# A minibinder for an Anaerolineales response regulatory domain

The starting design is a 77-residue helical minibinder, modelled with its second helix lying across a response regulatory domain-containing protein from an Anaerolineales bacterium.

Target: MKTPQALIVEDVSDLSIIFSKAVTAAGYEATCLADGQIAQTYLANHIPDLLVLDIHLPGLRGDMLLKQVQEDTRFSKTKIIIVTADTRRGDELREDADLVLQKPVSYLQLRDLSSRLTAVMDHLHTKPFHSECN

Starting binder: SRIEELIEEMIEKFRKYGEPRYLHIAESFFEIDIDEIKEAIRRSGLSEEEVRRLERKADEALEEFRRLIEELIRQSQ

A model of the two together, with the target as the first chain:
Amino acid sequence: MKTPQALIVEDVSDLSIIFSKAVTAAGYEATCLADGQIAQTYLANHIPDLLVLDIHLPGLRGDMLLKQVQEDTRFSKTKIIIVTADTRRGDELREDADLVLQKPVSYLQLRDLSSRLTAVMDHLHTKPFHSECN
Amino acid sequence: SRIEELIEEMIEKFRKYGEPRYLHIAESFFEIDIDEIKEAIRRSGLSEEEVRRLERKADEALEEFRRLIEELIRQSQ
């Protein structure tokens, strides 16, 4: 019934298009932001179901944004995918996210992983028995 | 289409700068085209047999594009 919401934080426009298309194909409604401070402001007023975060952003650093999301219980159900070109940084962040993806990240890869996260969320959200009677 | 223009732009950037990431971006745009074509085929009202045949042709086009990408990267080394 409710379309799951995805926030994509990525400053490279071609990647932003690819990531947006991928999560949309996975069933999310996508919002794309190119700046970490803008993303921080957005997150003050919105709780996405999925956050796709490039750790290397202009403005507020992506790792600082990640920390803020992790420490705020409003986002306890938010799934987090980190995208990075830095192998060492990605290894350090594995405990901080649901998935860490090394660039290059393909459209199909992100579509399929985002779709699996949606399926897990639906499985974990036991439907009320009265909502299934149609 | 706009996606096809982006594919050509990425291939030109690869030729100019030599960085394989441009070809991976082009591949992702091509994957989007193929995915959208498959969706259109599934909504077409054609028989299941024809849908599977056309989806197989779309998959073959994607694999051919990937082989081209691999060849271009190999030639650039």

The binder's Ile25, Ser28, Phe29 and Ile32 meet a helical patch formed by target Asp14, Leu15, Ile17, Ile18 and Lys21, while its His24, Glu31 and Asp35 face a stretch running from target Pro104 to Arg111.

All structures and outcomes here are computed predictions, and real binding may differ. Every replacement is in the binder, and each trial is compared with the baseline, the best design so far.

## Trial 1: Ile32Val

Valine goes in place of Ile32, which rests against target Ile18, Lys21 and Tyr107. Predicted binding is weaker. Binder Ile3 gains contact with target Lys21, but valine, a carbon shorter, no longer reaches target Ile18, probably leaving the hydrophobic patch underfilled.

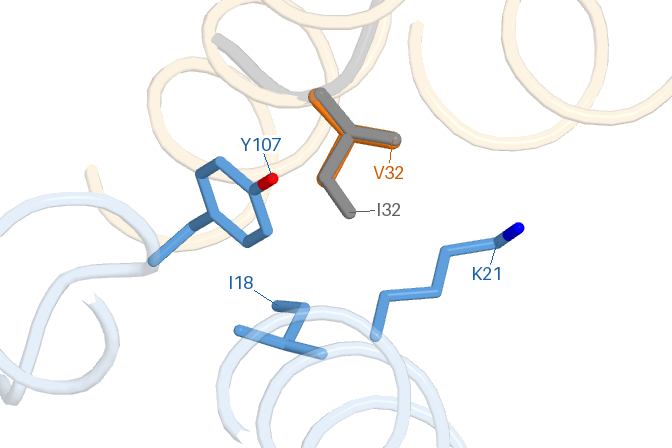
Valine (orange) in place of Ile32 (gray), with target Ile18, Lys21 and Tyr107 (blue). These views use one predicted model apiece and draw its polar contacts as dashes; the text goes by what most predictions agree on, which may be fewer bonds.

## Trial 2: Leu6Ile, Asp35Ser

This trial puts isoleucine in place of Leu6, which grazes target Asp14, and serine in place of Asp35, which hydrogen-bonds to target Tyr107 and forms a salt bridge with target Arg111. The pair is predicted to be very harmful. Ile6 still grazes, short, neutral Ser35 loses those bonds, and binder Met10 leaves target Asp14. The lost bonds may matter, but neither replacement is isolated.

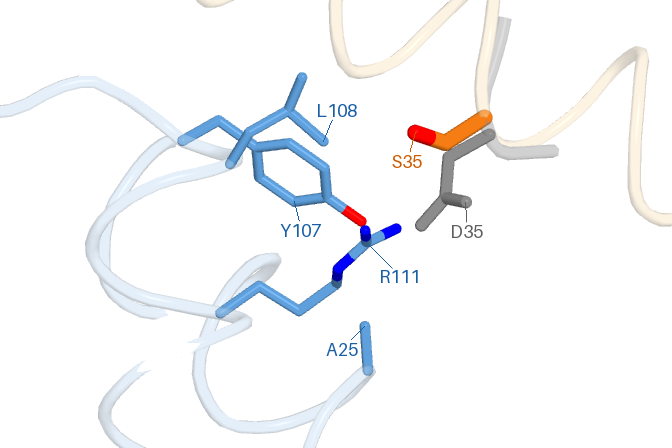
Serine in place of Asp35, with target Tyr107, Leu108 and Arg111.

## Trial 3: Phe29Trp, Glu31Lys, Ile32Leu, Asp35Asn

The variant has tryptophan in place of Phe29, lysine in place of Glu31, leucine in place of Ile32 and asparagine in place of Asp35. Phe29 covers target Asp14, Ile17 and Ile18, and Glu31 hydrogen-bonds to target Leu108's backbone; the others meet target Tyr107. Predicted binding is much weaker, with no reliable placement. Changed shape and lost negative charge could both contribute.

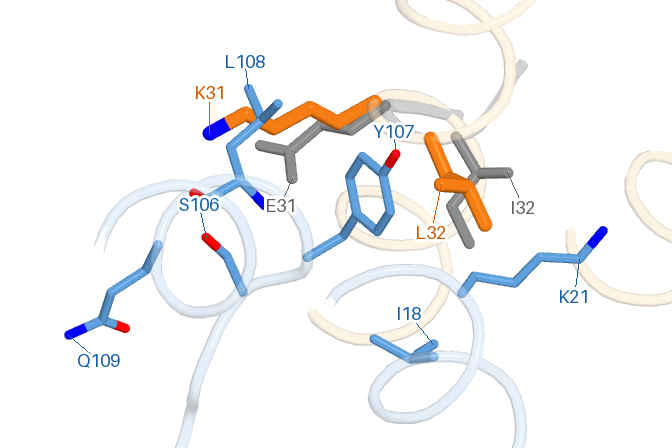
Lys31 and Leu32 overlaid on the baseline pose, near target Ile18, Tyr107 and Leu108.

## Trial 4: Ser28Ala

Alanine is tried in place of Ser28, which touches target Ile18 and hydrogen-bonds to target Tyr107's backbone. This is computed to be unfavorable. Alanine keeps the Ile18 contact but loses the hydrogen bond, suggesting that the hydroxyl matters.

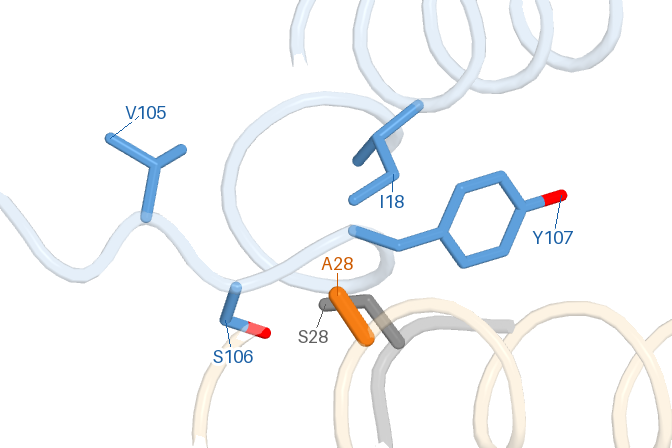
Alanine in place of Ser28, with target Ile18 and Tyr107.

## Trial 5: Ile3Gln, Ile25Met, Phe29Arg, Asp35Met

Here we have glutamine in place of Ile3, methionine in place of both Ile25 and Asp35, and arginine in place of Phe29. The old residues touch target Lys21, Leu15, Arg111 and Ile18, respectively. The set is computed to be very unfavorable, and the binder's position becomes uncertain. Putting charge against a hydrophobic patch is one possible cause.

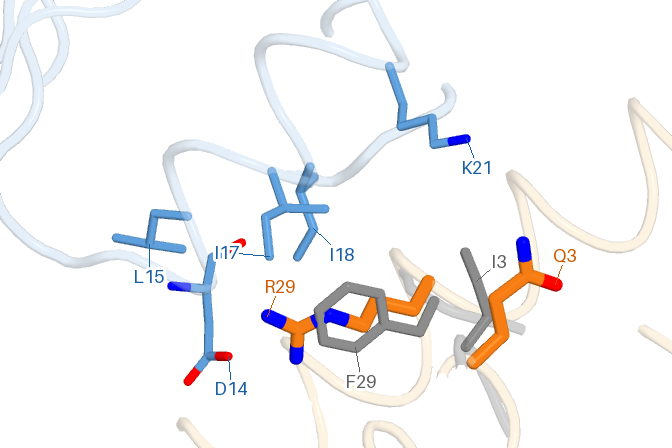
Arg29 and Gln3 overlaid on the baseline pose, near target Ile17, Ile18 and Lys21.

## Trial 6: Ser28Lys

Lysine goes in place of Ser28, between target Ile18 and Tyr107. Predicted binding is far weaker, and no convincing complex emerges. A long, charged side chain probably cannot fit serine's space.

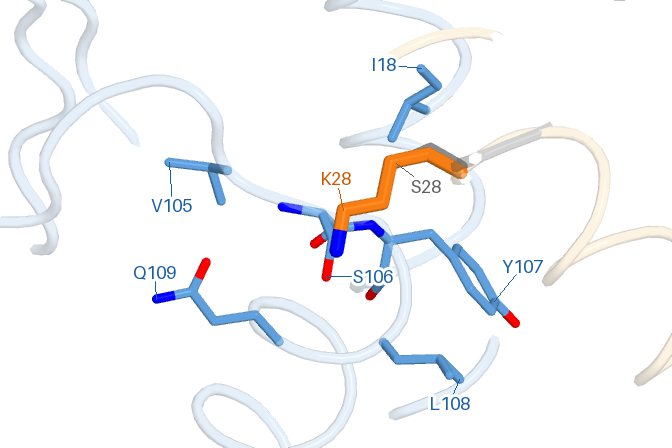
Lys28 overlaid on the baseline pose, near target Ile18 and Tyr107.

## Trial 7: Asp33Tyr

Next comes tyrosine in place of Asp33, a second-helix residue without a steady target contact. The replacement is predicted to be helpful and joins the baseline. Tyrosine makes no steady contact either, so the interface offers no explanation.

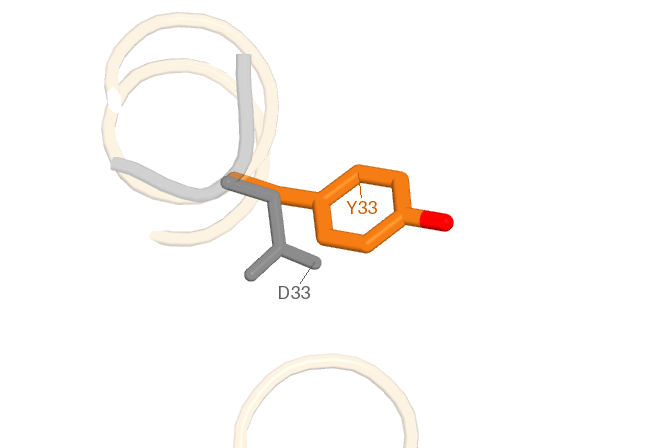
Tyrosine in place of Asp33, with no target residue close enough to draw.

## Trial 8: Glu36Tyr

Tyrosine stands in place of Glu36, the salt-bridge partner of target Lys21. This is predicted to be harmful. The binder adopts a different pose, with Tyr36 against target Ala25, Ala26 and Gly27. The charge pair may help set its position.

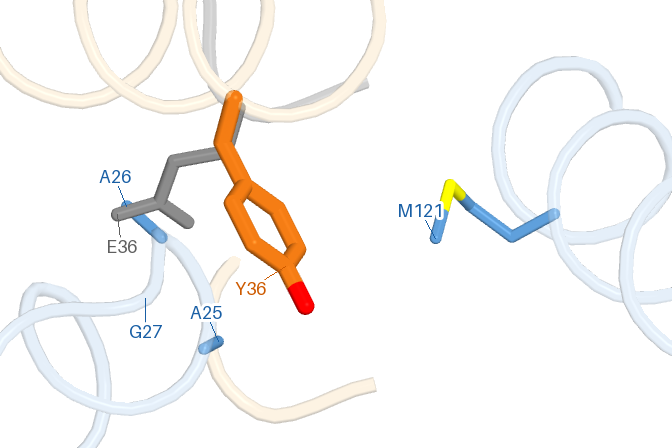
Tyrosine in place of Glu36 near target Ala25, Ala26 and Gly27, with the old binder overlaid on the new pose.

## Trial 9: Glu49Arg, Gln75Ala

The third helix receives arginine in place of Glu49 and alanine in place of Gln75; neither original steadily touches the target. Predicted binding is stronger, and both are kept. The new residues also lack steady contacts, leaving the gain unexplained.

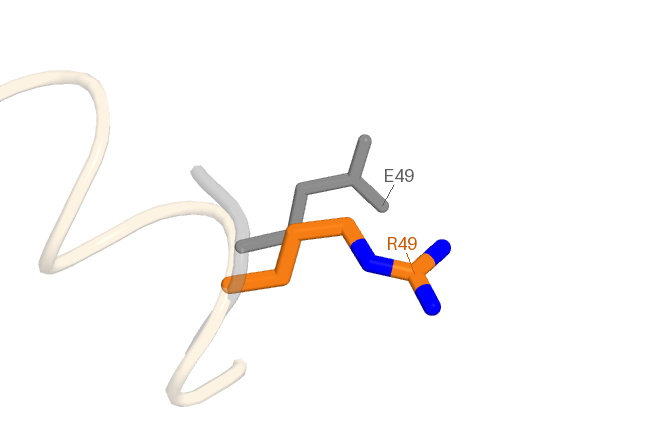
Arginine in place of Glu49, with no target residue close enough to draw.

## Trial 10: Ile32Phe

Phenylalanine is tried in place of Ile32, against target Ile18, Lys21 and Tyr107. The result is computed to be strongly unfavorable. Phe32 misses target Ile18, binder Phe29 loses target Asp14, and binder Glu36 loses its salt bridge. Given valine's result, shape apparently matters beyond hydrophobicity.

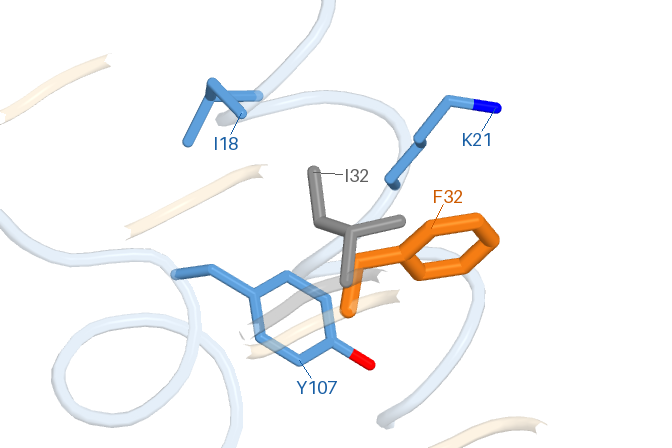
Phenylalanine in place of Ile32, with target Ile18, Lys21 and Tyr107.

## Trial 11: Glu36Thr

Threonine goes in place of Glu36, which pairs with target Lys21. Predicted binding is much weaker, without a dependable pose. Threonine lacks glutamate's charge and reach, and its branching suits helices poorly; any of these could contribute.

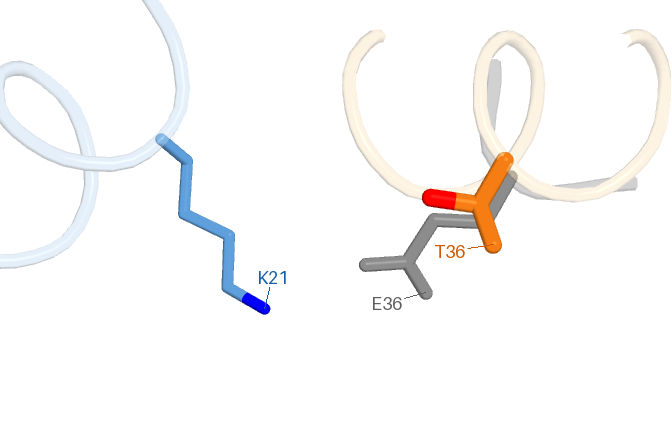
Thr36 overlaid on the baseline pose, near target Lys21.

## Trial 12: Glu31Tyr, Ile32Trp

This variant has tyrosine in place of Glu31, now hydrogen-bonded to the backbone of target Tyr107 and Leu108, and tryptophan in place of Ile32, beside target Ile18. Together they are predicted to be very harmful, and docking is uncertain. The rings may crowd the interface while sacrificing glutamate's bonds.

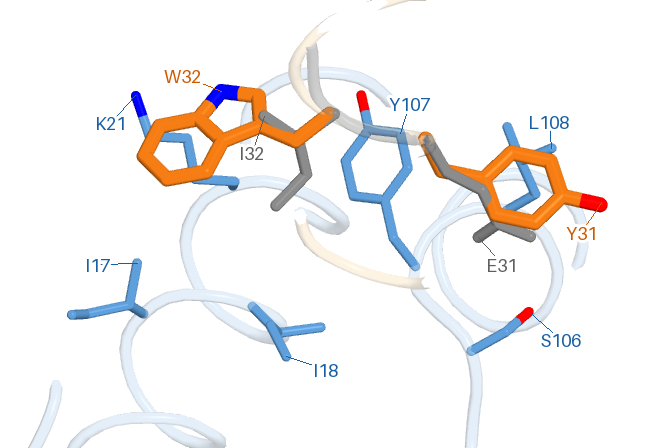
Tyr31 and Trp32 overlaid on the baseline pose, near target Ile18, Tyr107 and Leu108.

## Trial 13: Leu6Lys

The first helix takes lysine in place of Leu6, which only brushes target Asp14. This is computed to be favorable and is carried forward. Lys6 forms a salt bridge with that aspartate, apparently outweighing any repulsion from binder Glu9, now also nearby.

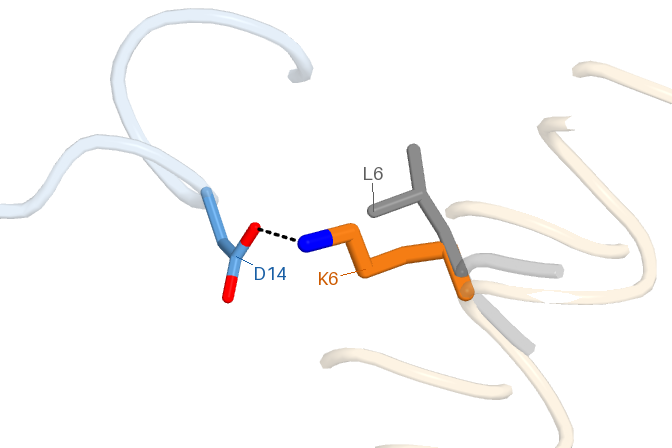
Lysine in place of Leu6, with target Asp14.

## Trial 14: Phe29Arg, Ile32Tyr

Arginine goes in place of Phe29 and tyrosine in place of Ile32, both of which lie on target Ile18. Predicted binding is far weaker, and the binder has no trustworthy placement. These large side chains with polar tips probably suit the hydrophobic patch poorly, though their effects cannot be separated.

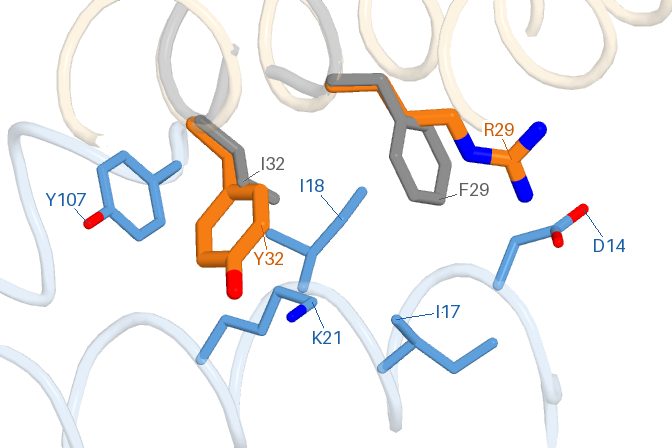
Arg29 and Tyr32 overlaid on the baseline pose, near target Ile17, Ile18 and Tyr107.

## Trial 15: Met10Ile, Ile25Leu, Ile32Asn, Arg66Asn

We now see isoleucine in place of Met10, leucine in place of Ile25, and asparagine in place of both Ile32 and Arg66. Met10 and Arg66 skim target Asp14 and Leu108, respectively; the isoleucines meet target Leu15 and Ile18. The combination is predicted to be very harmful, with no reliable pose. Polar Asn32 is a plausible but unproven cause.

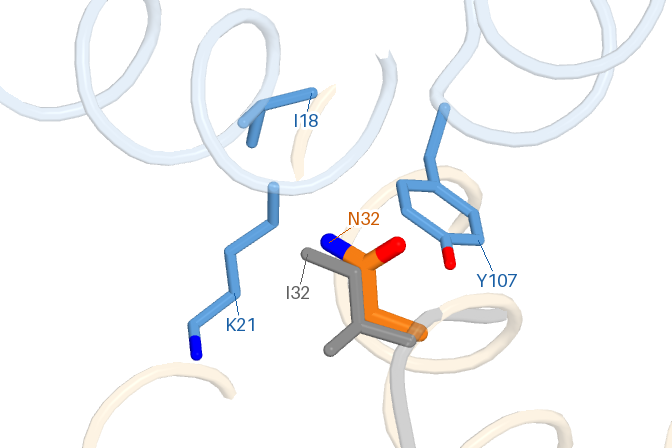
Asn32 overlaid on the baseline pose, near target Ile18, Lys21 and Tyr107.

## Trial 16: His24Phe, Ile25Tyr, Asp35Gly, Glu36Asp

This trial puts phenylalanine in place of His24, tyrosine in place of Ile25, glycine in place of Asp35 and aspartate in place of Glu36. The originals contact target Pro104, Leu15, Arg111 and Lys21, respectively. Predicted binding is weaker. Phe24 keeps its contact, Tyr25 additionally reaches target Asp14 and Ile18, and binder Lys13 pairs with that aspartate. However, Gly35 and Asp36 make no steady contacts, and their lost salt bridges may outweigh the gains.

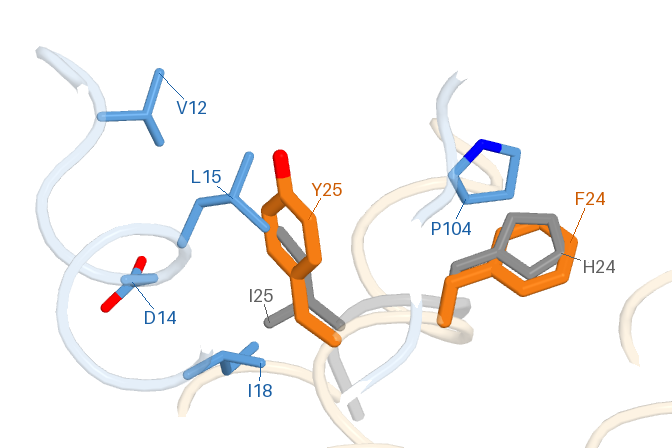
Tyr25 and Phe24 with the side chains they replace, near target Leu15, Ile18 and Pro104.

## Trial 17: Arg2Phe, Lys13Arg, Pro20Val, Ile41Tyr

The variant has phenylalanine in place of Arg2, arginine in place of Lys13, valine in place of Pro20 and tyrosine in place of Ile41. None of the originals steadily contacts the target. The set is predicted to be helpful and becomes the baseline. Phe2 and binder Ile3 settle against target Ile17 and Lys21, respectively, and Arg13 forms a salt bridge with target Asp14. Val20 and Tyr41 remain without steady contacts. Greater first-helix involvement may explain the gain, but no replacement is isolated.

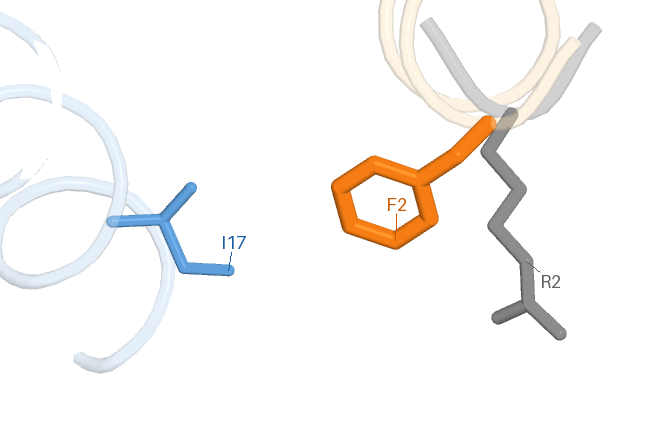
Phenylalanine in place of Arg2, with target Ile17.

## Trial 18: Glu36Trp

Tryptophan is tried in place of Glu36, opposite target Lys21. It is computed to be unfavorable. Trp36 finds no steady contact, so its bulk seemingly cannot substitute for the charge pair.

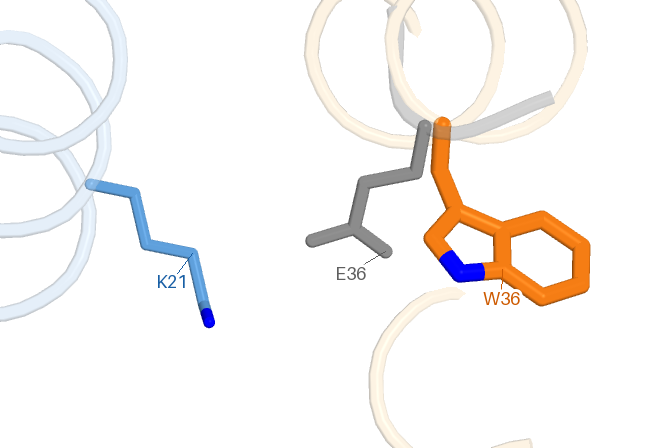
Tryptophan in place of Glu36, with target Lys21.

## What this target wants

The best design comes from trial 17, with a confidently modelled interface and much stronger predicted binding than the start. It carries Phe2, Lys6, Arg13, Val20, Tyr33, Tyr41, Arg49 and Ala75.

Final binder: SFIEEKIEEMIERFRKYGEVRYLHIAESFFEIYIDEIKEAYRRSGLSEREVRRLERKADEALEEFRRLIEELIRASQ

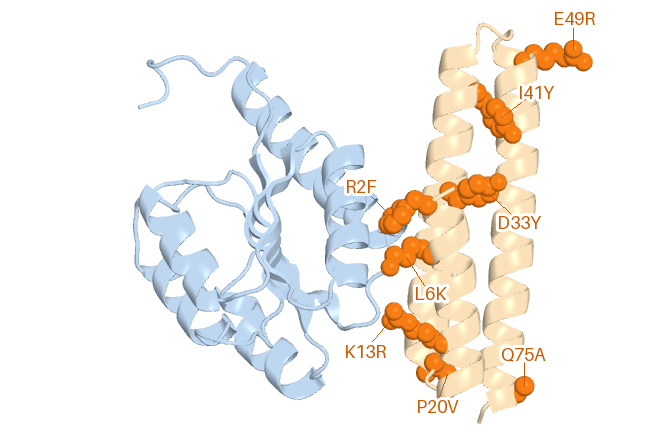
The final complex, with the target pale blue, the binder pale orange and changed side chains as orange spheres.

The predictions favor keeping the binder's second-helix contacts: branched, hydrophobic Ile32 against target Ile18, small Ser28 bonding to target Tyr107's backbone, and long, acidic Glu36 reaching target Lys21. Binder Ile25 and Phe29 supply hydrophobic cover, and Glu31 and Asp35 supply polar bonds, although these were changed only in combinations.

On the first helix, the predictions favor positive charge facing target Asp14, most clearly from Lys6 and possibly from Arg13, and perhaps an aromatic residue against target Ile17. They argue against bulk at binder positions 28 and 32, shortening Ile32, removing Ser28's hydroxyl, and giving up the acidic side chains facing target Lys21 and, less certainly, Arg111.